Client: One glutamate in a target loop is contacted by three arginines of my starting nanobody. The target is a conserved protein from Methanothermobacter.

Target: MKIIDLTHKIEDSMPVFPGDPPVKLRIESSDADYITSSLSLGMHTGTHIDAPLHAHCSALTVDGIGLEELTGEGFLVSGGEILNGGDIAVIRTGWSSRWGSEGYFRDYPGIKRRLAEELVEHEVLGVCVDGPSVDRPGETDIHKLLLKNGIWIVENITNTDLLPPKFRLFVVPLSVRAEASPARVFAVTGSGSGSSKDRSSFQR

Starting nanobody: EVQLVESGGGLVQTGDSLRLSCAASGSISYFPRMAWFRQAPGKQRELVARVRGGAFRKYADFAKVRFTISRDTAKQTVYLQMSSLRPEDTAVYYCAVIQSSTYYWGQGTQVTVSS

Here is the predicted structure of the unmutated complex.
């Protein structure tokens, strides 16, 4: 069993989308026994999930997305085609390699409308992308298409080059009544139950 | 494997109400994507309503006003409350579960609405 962390760290100097609230992480007290900190951030900071409220598609907020919708059979989409499907699509564009660069929030590719339509047809629970948006800069149509169909969106994942074609995916946001939340996102590979016995293999 | 147990169909008169139910079970204990479809004689199977998770609901246009889909998460049971039934609602109603891009279908329950 192998765990692959798909999450960007949250840190005081981290990149944020232009116009979004900055990240403020402060030590509030530090004495011989304890350290206590505070965190202020925008809900779309780093690796995060969008709920349908984000695009005005419904009143559904992050805390209203059931936990059973936030885990499932993940499948990797590379090159824009769905081969076998699954519960949750992880779309690898390669954009995560640009994290921390000046252009990360400017020139991101989004996903093609045809792919988004196929994901709706496949009844996926959610979509994860390794860039800042499923839309191209200045566009909103892919968000609206996915969210109006009840398909949540995770943005700003990383380490997708480590993923096999299929895996178990977990998205763990704050239980917050808001349009979005930072989330810890990770994959589990190697199928949780390897048979230690195969009698056909041991027959001589 | 998914097993679906449907109930609640029958013969009713125009203007009556019916409540369909469908319980899902299998090797996993949660089925976040459940739906009702219907198929009238000589027609293709069509969506009536679907649920996704605890809160998402989508209805076909013909169902938006008269039908309500609901779900009991603890029992993994989906319901279809049908009101103001009309003869054109006569069909076999199918429960469906979607898992890993695959539809699993119930055997169907007949609803017949007489004039």
């Amino acid at each position: 069993m192998k765990i692959i962390d798909l999450t960007h760290k949250i840190e005081d100097s981290m990149p944020v989308f232009p116009g979004d609230p900055p990240v403020k992480l402060r030590i509030e007290s530090s004495d011989a026994d304890y350290i206590t900190s505070s965190l202020s951030l925008g809900m779309h900071t780093g690796t995060h999930i969008d709920a349908p409220l984000h695009a005005h598609c419904s009143a559904l907020t992050v805390d209203g997305i059931g936990l059973e919708e936030l885990t499932g059979e993940g499948f990797l989409v590379s090159g824009g085609e769905i081969l076998n499907g699954g519960d949750i699509a992880v779309i690898r564009t390669g954009w995560s390699s640009r994290w921390g660069s000046e252009g990360y929030f400017r020139d991101y590719p989004g996903i093609k409308r045809r792919l988004a339509e196929e994901l709706v047809e496949h009844e996926v629970l959610g979509v994860c992308v390794d860039g800042p948006s499923v839309d191209r800069p200045g566009e909103t149509d892919i968000h609206k298409l996915l969210l109006k169909n009840g398909i949540w969106i995770v943005e700003n994942i990383t380490n997708t080059d480590l993923l096999p074609p299929k895996f178990r995916l977990f998205v763990v946001p704050l239980s917050v009544r808001a349009e979005a939340s930072p989330a810890r996102v990770f994959a589990v590979t190697g199928s949780g139950s390897g048979s230690s016995k195969d009698r056909s293999s041991f027959q001589r | 494997e998914v097993q679906l147990v449907e109930s609640g169909g029958g013969l009713v008169q125009t203007g009556d109400s019916l409540r369909l139910s469908c319980a899902a079970s299998g090797s996993i204990s949660y089925f976040p994507r459940m739906a009702w479809f219907r198929q009238a004689p000589g027609k293709q199977r069509e969506l009536v309503a679907r649920v996704r998770g605890g809160a998402f609901r989508k209805y076909a246009d013909f169902a938006k006003v008269r039908f309500t889909i609901s779900r009991d998460t603890a029992k993994q049971t989906v319901y279809l409350q049908m009101s103001s039934l009309r003869p054109e609602d006569t069909a076999v109603y199918y429960c469906a579960v979607i898992q890993s891009s695959t539809y699993y279908w119930g055997q169907g329950t007949q609803v017949t609405v007489s004039s």

Consultant: That is Glu123, numbering sequentially along each chain rather than by an antibody scheme. Binder Arg50 and Arg52 form salt bridges with it, and Arg33 hydrogen-bonds to its backbone. All structures and outcomes here are computed, not measured, and may be mistaken.

Client: What is the predicted impact of the binder mutations Tyr30→Ala + Ala55→Lys?

Consultant: Predicted binding strength decreases. Tyr30 in CDR1 rests against target Glu68, and Ala55 in CDR2 grazes target Leu60. The variant cannot be placed reliably, so lost packing and added charge both remain possible causes.

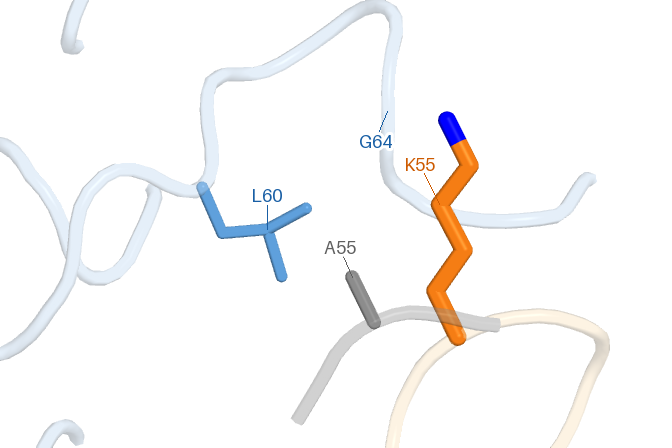
Ala55→Lys near target Leu60 and Gly64, with the old side chain gray, the new one orange and target residues blue. Dashes in these pictures mark polar contacts in a single prediction; the text counts only contacts that most of the models share.

Client: Is Arg33→Tyr + Ser101→Asn expected to strengthen binding?

Consultant: No, it is expected to weaken it, and the pose becomes uncertain. Arg33 in CDR1 forms a salt bridge with target Asp87, while Ser101 in CDR3 hydrogen-bonds to target His122 and the Gly86 backbone. Tyrosine cannot supply the positive charge, a plausible cost, though either mutation could be responsible.

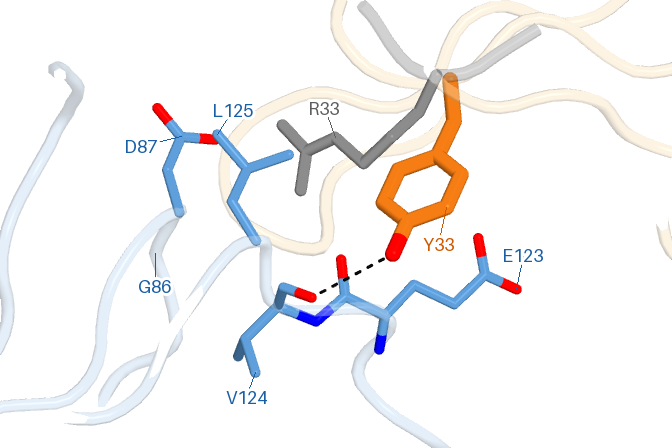
Arg33→Tyr beside target Asp87, Glu123 and Leu125.

Client: Does Arg50→Lys make the modelled association less stable?

Consultant: No, it is predicted to become far more stable, and this becomes the parent sequence. The CDR2 lysine keeps the salt bridge to target Glu123 without arginine's packing against it. Binder Arg52 gains a hydrogen bond to the target's Asn149 backbone, and Ser101 settles against target His122. Perhaps the slimmer cation eases crowding around the glutamate.

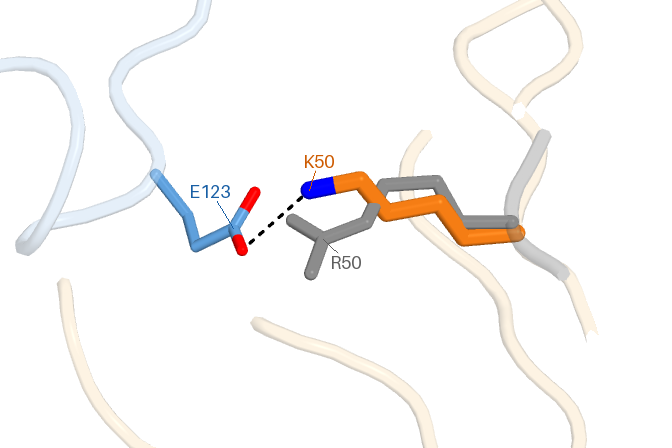
Arg50→Lys beside target Glu123.

Client: With Gly54→Met, is the binder predicted to become less sticky?

Consultant: Yes, much less sticky in the model. Gly54 in CDR2 only brushes target Glu69, whereas Met54 hydrogen-bonds to it through its own backbone. That gain does not explain the decline.

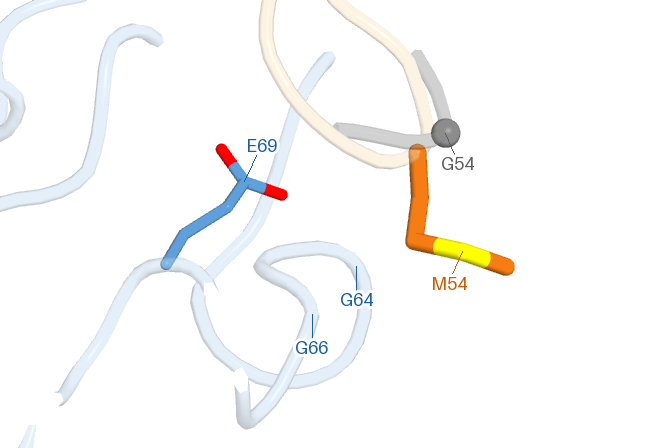
Gly54→Met near target Gly64, Gly66 and Glu69.

Client: Choose one label for Phe56→Val: beneficial, detrimental or neutral.

Consultant: Detrimental, by prediction. Phe56 in CDR2 lies against target Asn149 and Gly150, while valine makes no lasting contact, probably because it lacks the ring's reach and flat face. Binder Arg57 gains a hydrogen bond to the target's Lys148 backbone, but binder Tyr103 loses one to Glu123.

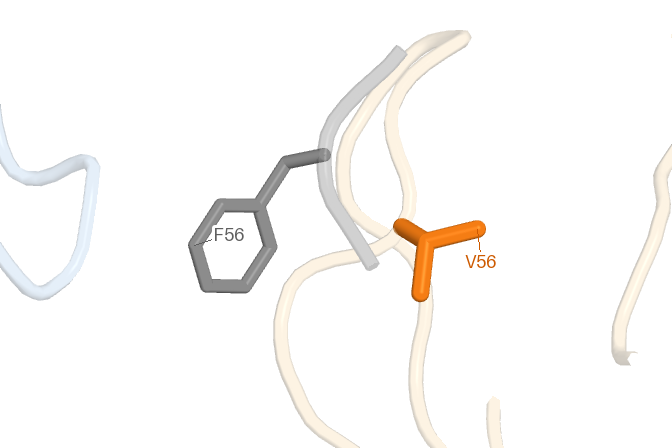
Phe56→Val, with the old binder overlaid on the new pose and no target residue near enough to draw.

Client: Describe the change in predicted affinity from Phe56→Lys + Ile98→Thr.

Consultant: Predicted affinity falls sharply. The ring covering target Asn149 and Gly150 is replaced, as is the CDR3 isoleucine leaning on target Glu123. Two polar replacements may sacrifice useful packing, but no dependable pose emerges, and their effects cannot be separated.

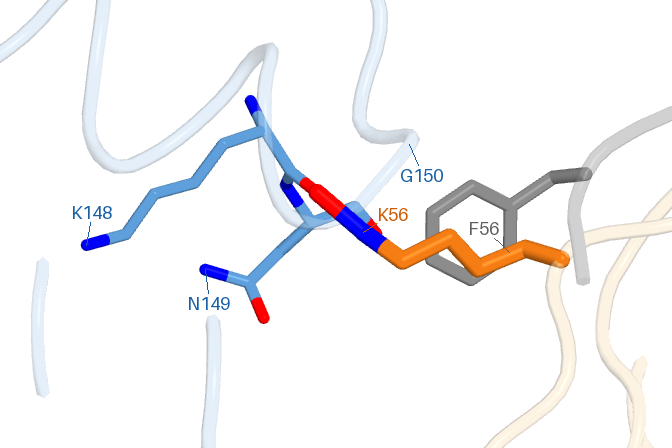
Phe56→Lys near target Lys148, Asn149 and Gly150.

Client: Identify the predicted impact of Gly54→Met + Tyr103→Arg.

Consultant: Computed binding strength increases, and both mutations enter the parent sequence. Met54 now lies against target Gly66, where glycine only skimmed Glu69. In CDR3, Arg103 replaces tyrosine's hydrogen bond and packing at target Glu123 with a salt bridge, though binder Ser101 loses its contacts with target Gly86 and His122. Since Gly54→Met alone fares badly, the arginine probably drives the gain by matching the glutamate's charge.

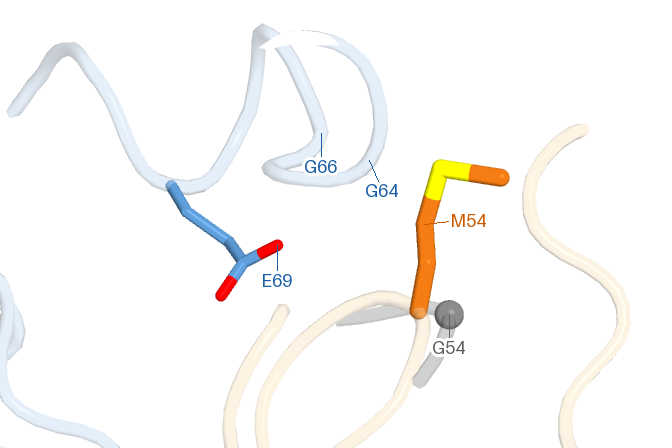
Gly54→Met with target Gly64, Gly66 and Glu69.

Client: Is Arg52→Met + Ser101→Asp likely to strengthen predicted binding?

Consultant: No, it is probably neutral, so the parent sequence stays. Arg52 in CDR2 has a salt bridge to target Glu123 and hydrogen bonds to the backbones of Glu123, Val124 and Asn149. Methionine simply nestles against target Glu123 and Leu125. Asp101 keeps serine's contact with target Gly85 and adds a salt bridge to Lys166, while binder Met54 leaves target Gly66. Gains and losses may cancel.

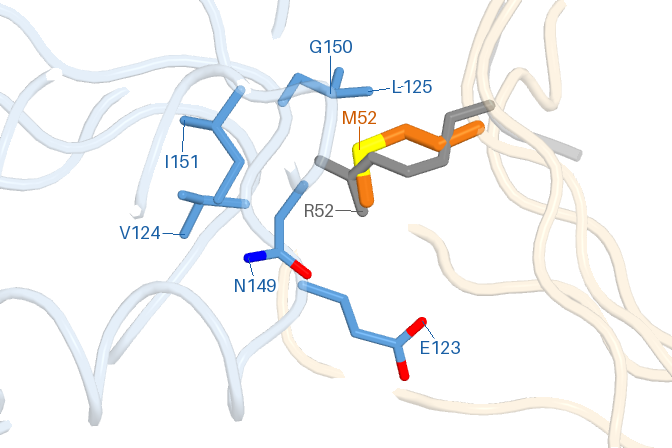
Arg52→Met among target Glu123, Val124, Leu125 and Asn149.

Client: Does Ser101→Asp alone make the modelled association less stable?

Consultant: No, predicted stability is about the same, and the mutation is not kept. Both residues touch target Gly85, and the bridge to target Lys166 does not appear here. This suggests that Arg52→Met is also roughly neutral in the preceding pair.

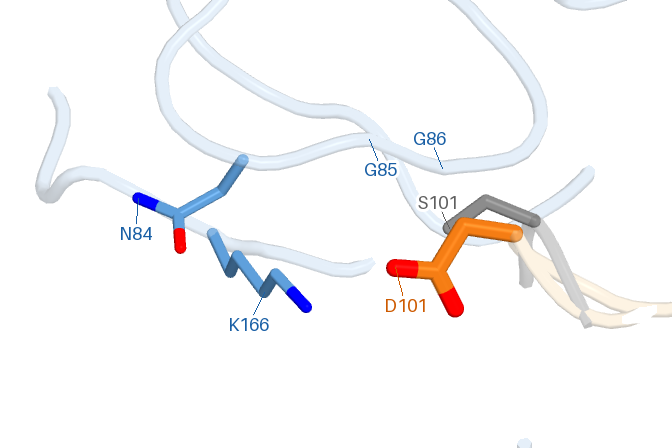
Ser101→Asp near target Asn84, Gly85, Gly86 and Lys166.

Client: With Phe56→Val + Ser101→Asp, does the modelled binder become less sticky?

Consultant: Yes, far less sticky by prediction. Valine again loses the ring's hold on target Asn149 and Gly150, and the binder shifts. Asp101 pairs with target Lys166 but also approaches the like-charged Glu73. Binder Arg52, Met54 and Ala55 lose contacts, while Arg57 gains some. An aspartate tolerated alone may become costly once the ring is gone.

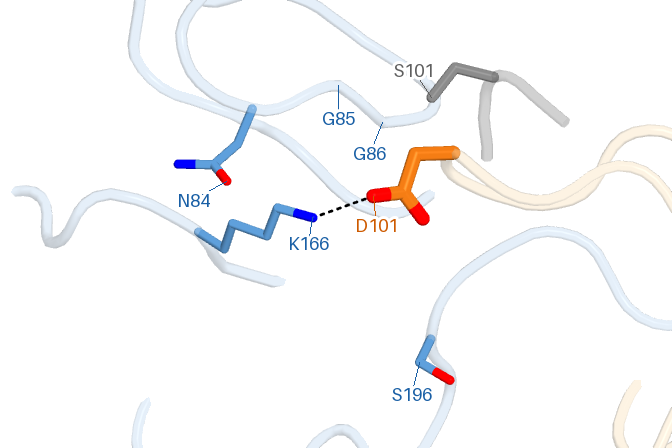
Ser101→Asp with target Asn84, Gly85, Lys166 and Ser196.

Client: Is Tyr30→Ser + Arg52→Met beneficial, detrimental or neutral?

Consultant: Beneficial in the predictions, and both join the parent sequence. Ser30 hydrogen-bonds to target Glu68, where tyrosine only packed. Met52 again trades arginine's polar bonds for contact with target Glu123 and Leu125, and binder Met54 leaves target Gly66. A small hydroxyl suits a carboxylate and may explain the gain, but Ser30 is not tested alone.

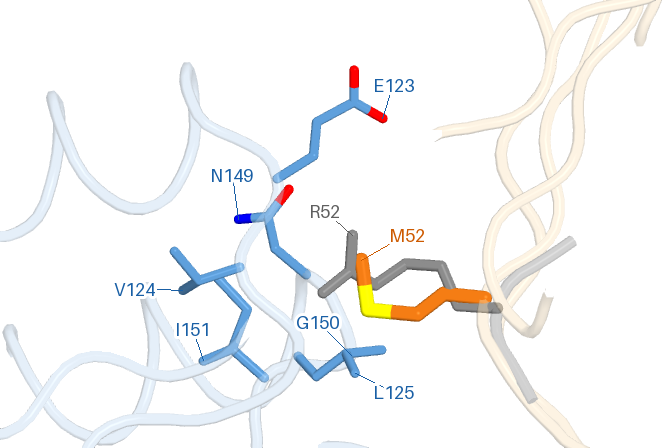
Arg52→Met beside target Glu123, Leu125 and Asn149.

Client: How does predicted affinity change with Gln99→Leu + Ser101→Asp?

Consultant: Predicted affinity falls steeply. In CDR3, Gln99 scarcely reaches target Asp87, whereas leucine lies against target Glu68. Ser101 touches target Gly85 and hydrogen-bonds to the Asn84 backbone, whereas aspartate pairs with target Arg168. The binder moves, so these new contacts may reflect a poorer overall fit.

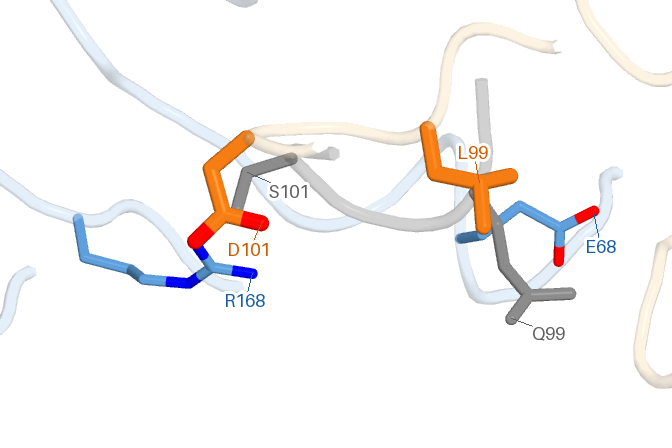
Gln99→Leu + Ser101→Asp near target Glu68 and Arg168, with the old binder overlaid on the new pose.

Client: What impact is expected from Phe56→Val + Ser100→Asn?

Consultant: Predicted binding strength decreases greatly. Valine retains contact with target Gly150 but not Asn149. Ser100 in CDR3 hydrogen-bonds to target Glu73 and, through its backbone, Asp87, while asparagine finds no stable partner. The binder repositions, and its Ser30 and Pro32 lose contacts too. Both mutations may contribute.

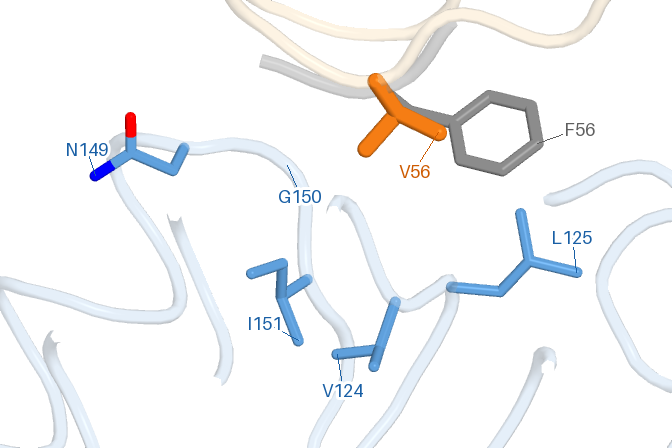
Phe56→Val near target Leu125, Asn149 and Gly150, with the old binder overlaid on the new pose.

Client: Is Ser100→Ala expected to strengthen binding?

Consultant: No, it is expected to weaken it greatly, and the binder has no trustworthy placement. Alanine removes just the hydroxyl, so the hydrogen bond to target Glu73 is probably important, perhaps also positioning the backbone for target Asp87.

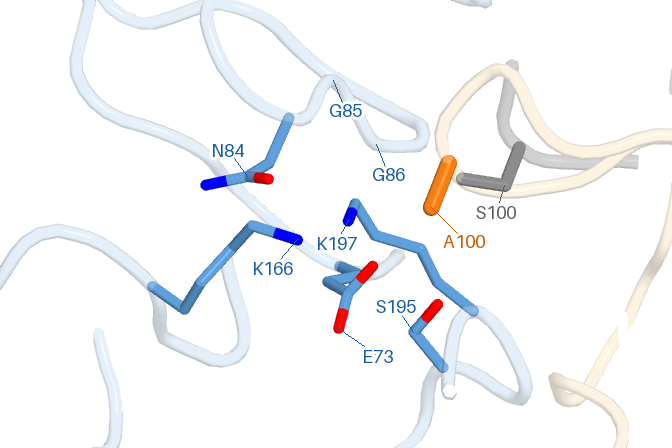
Ser100→Ala near target Glu73, Gly85 and Gly86.

Client: Does Pro32→Val make the modelled association less stable?

Consultant: Yes, it is predicted to be much less stable. Valine keeps this CDR1 proline's packing against target Glu68 and Leu125. However, binder Ser30 and Gln76 lose hydrogen bonds to Glu68, and Met52 loses contact with target Glu123. Proline's rigid ring may hold the loop in a useful shape.

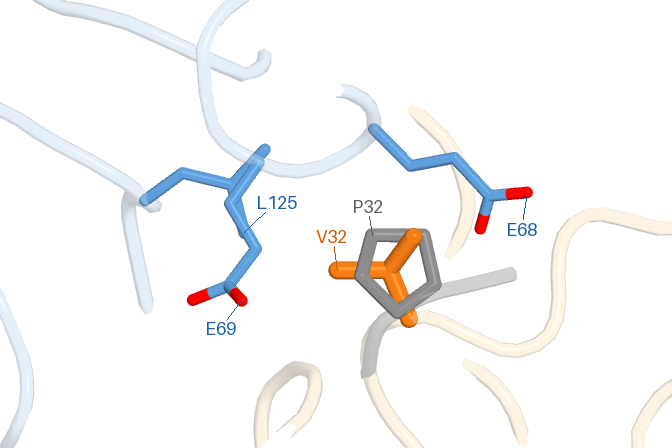
Pro32→Val beside target Glu68, Glu69 and Leu125.

Client: Which design comes out best overall?

Consultant: The one carrying Tyr30→Ser + Arg50→Lys + Arg52→Met + Gly54→Met + Tyr103→Arg. It is predicted to be far better than the start, with a confidently modelled interface.

Final nanobody: EVQLVESGGGLVQTGDSLRLSCAASGSISSFPRMAWFRQAPGKQRELVAKVMGMAFRKYADFAKVRFTISRDTAKQTVYLQMSSLRPEDTAVYYCAVIQSSTRYWGQGTQVTVSS

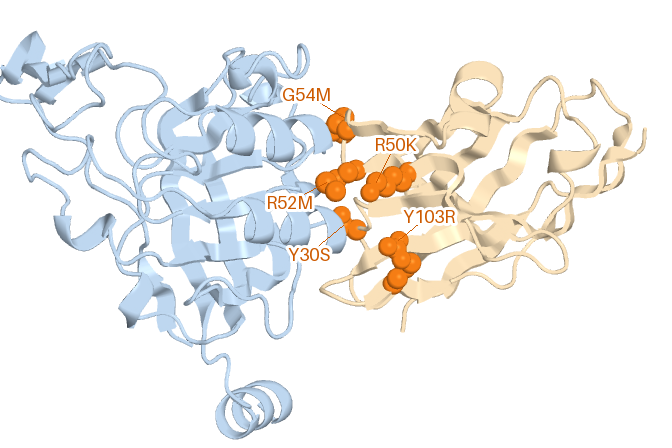
The final complex, with the target pale blue, the binder pale orange and side chains that differ from the start as orange spheres.

Client: So what does this target want from a binder?

Consultant: The predictions favor positive side chains facing its acidic residues: binder Lys50 and Arg103 at target Glu123, Arg33 at target Asp87, and framework Arg71 at target Glu68. Fit matters too, since lysine beats arginine at binder position 50, and uncharged methionine serves at 52. They also favor small hydroxyls, with Ser100 facing target Glu73 and, less certainly, Ser30 facing target Glu68. For packing, they favor Pro32 against target Glu68 and Leu125, and the Phe56 ring over target Asn149 and Gly150.

They argue against valine at binder positions 32 or 56, removing the hydroxyl at 100, and adding Met54 without Arg103. Aspartate at 101 brings no predicted gain, even when it forms a new salt bridge.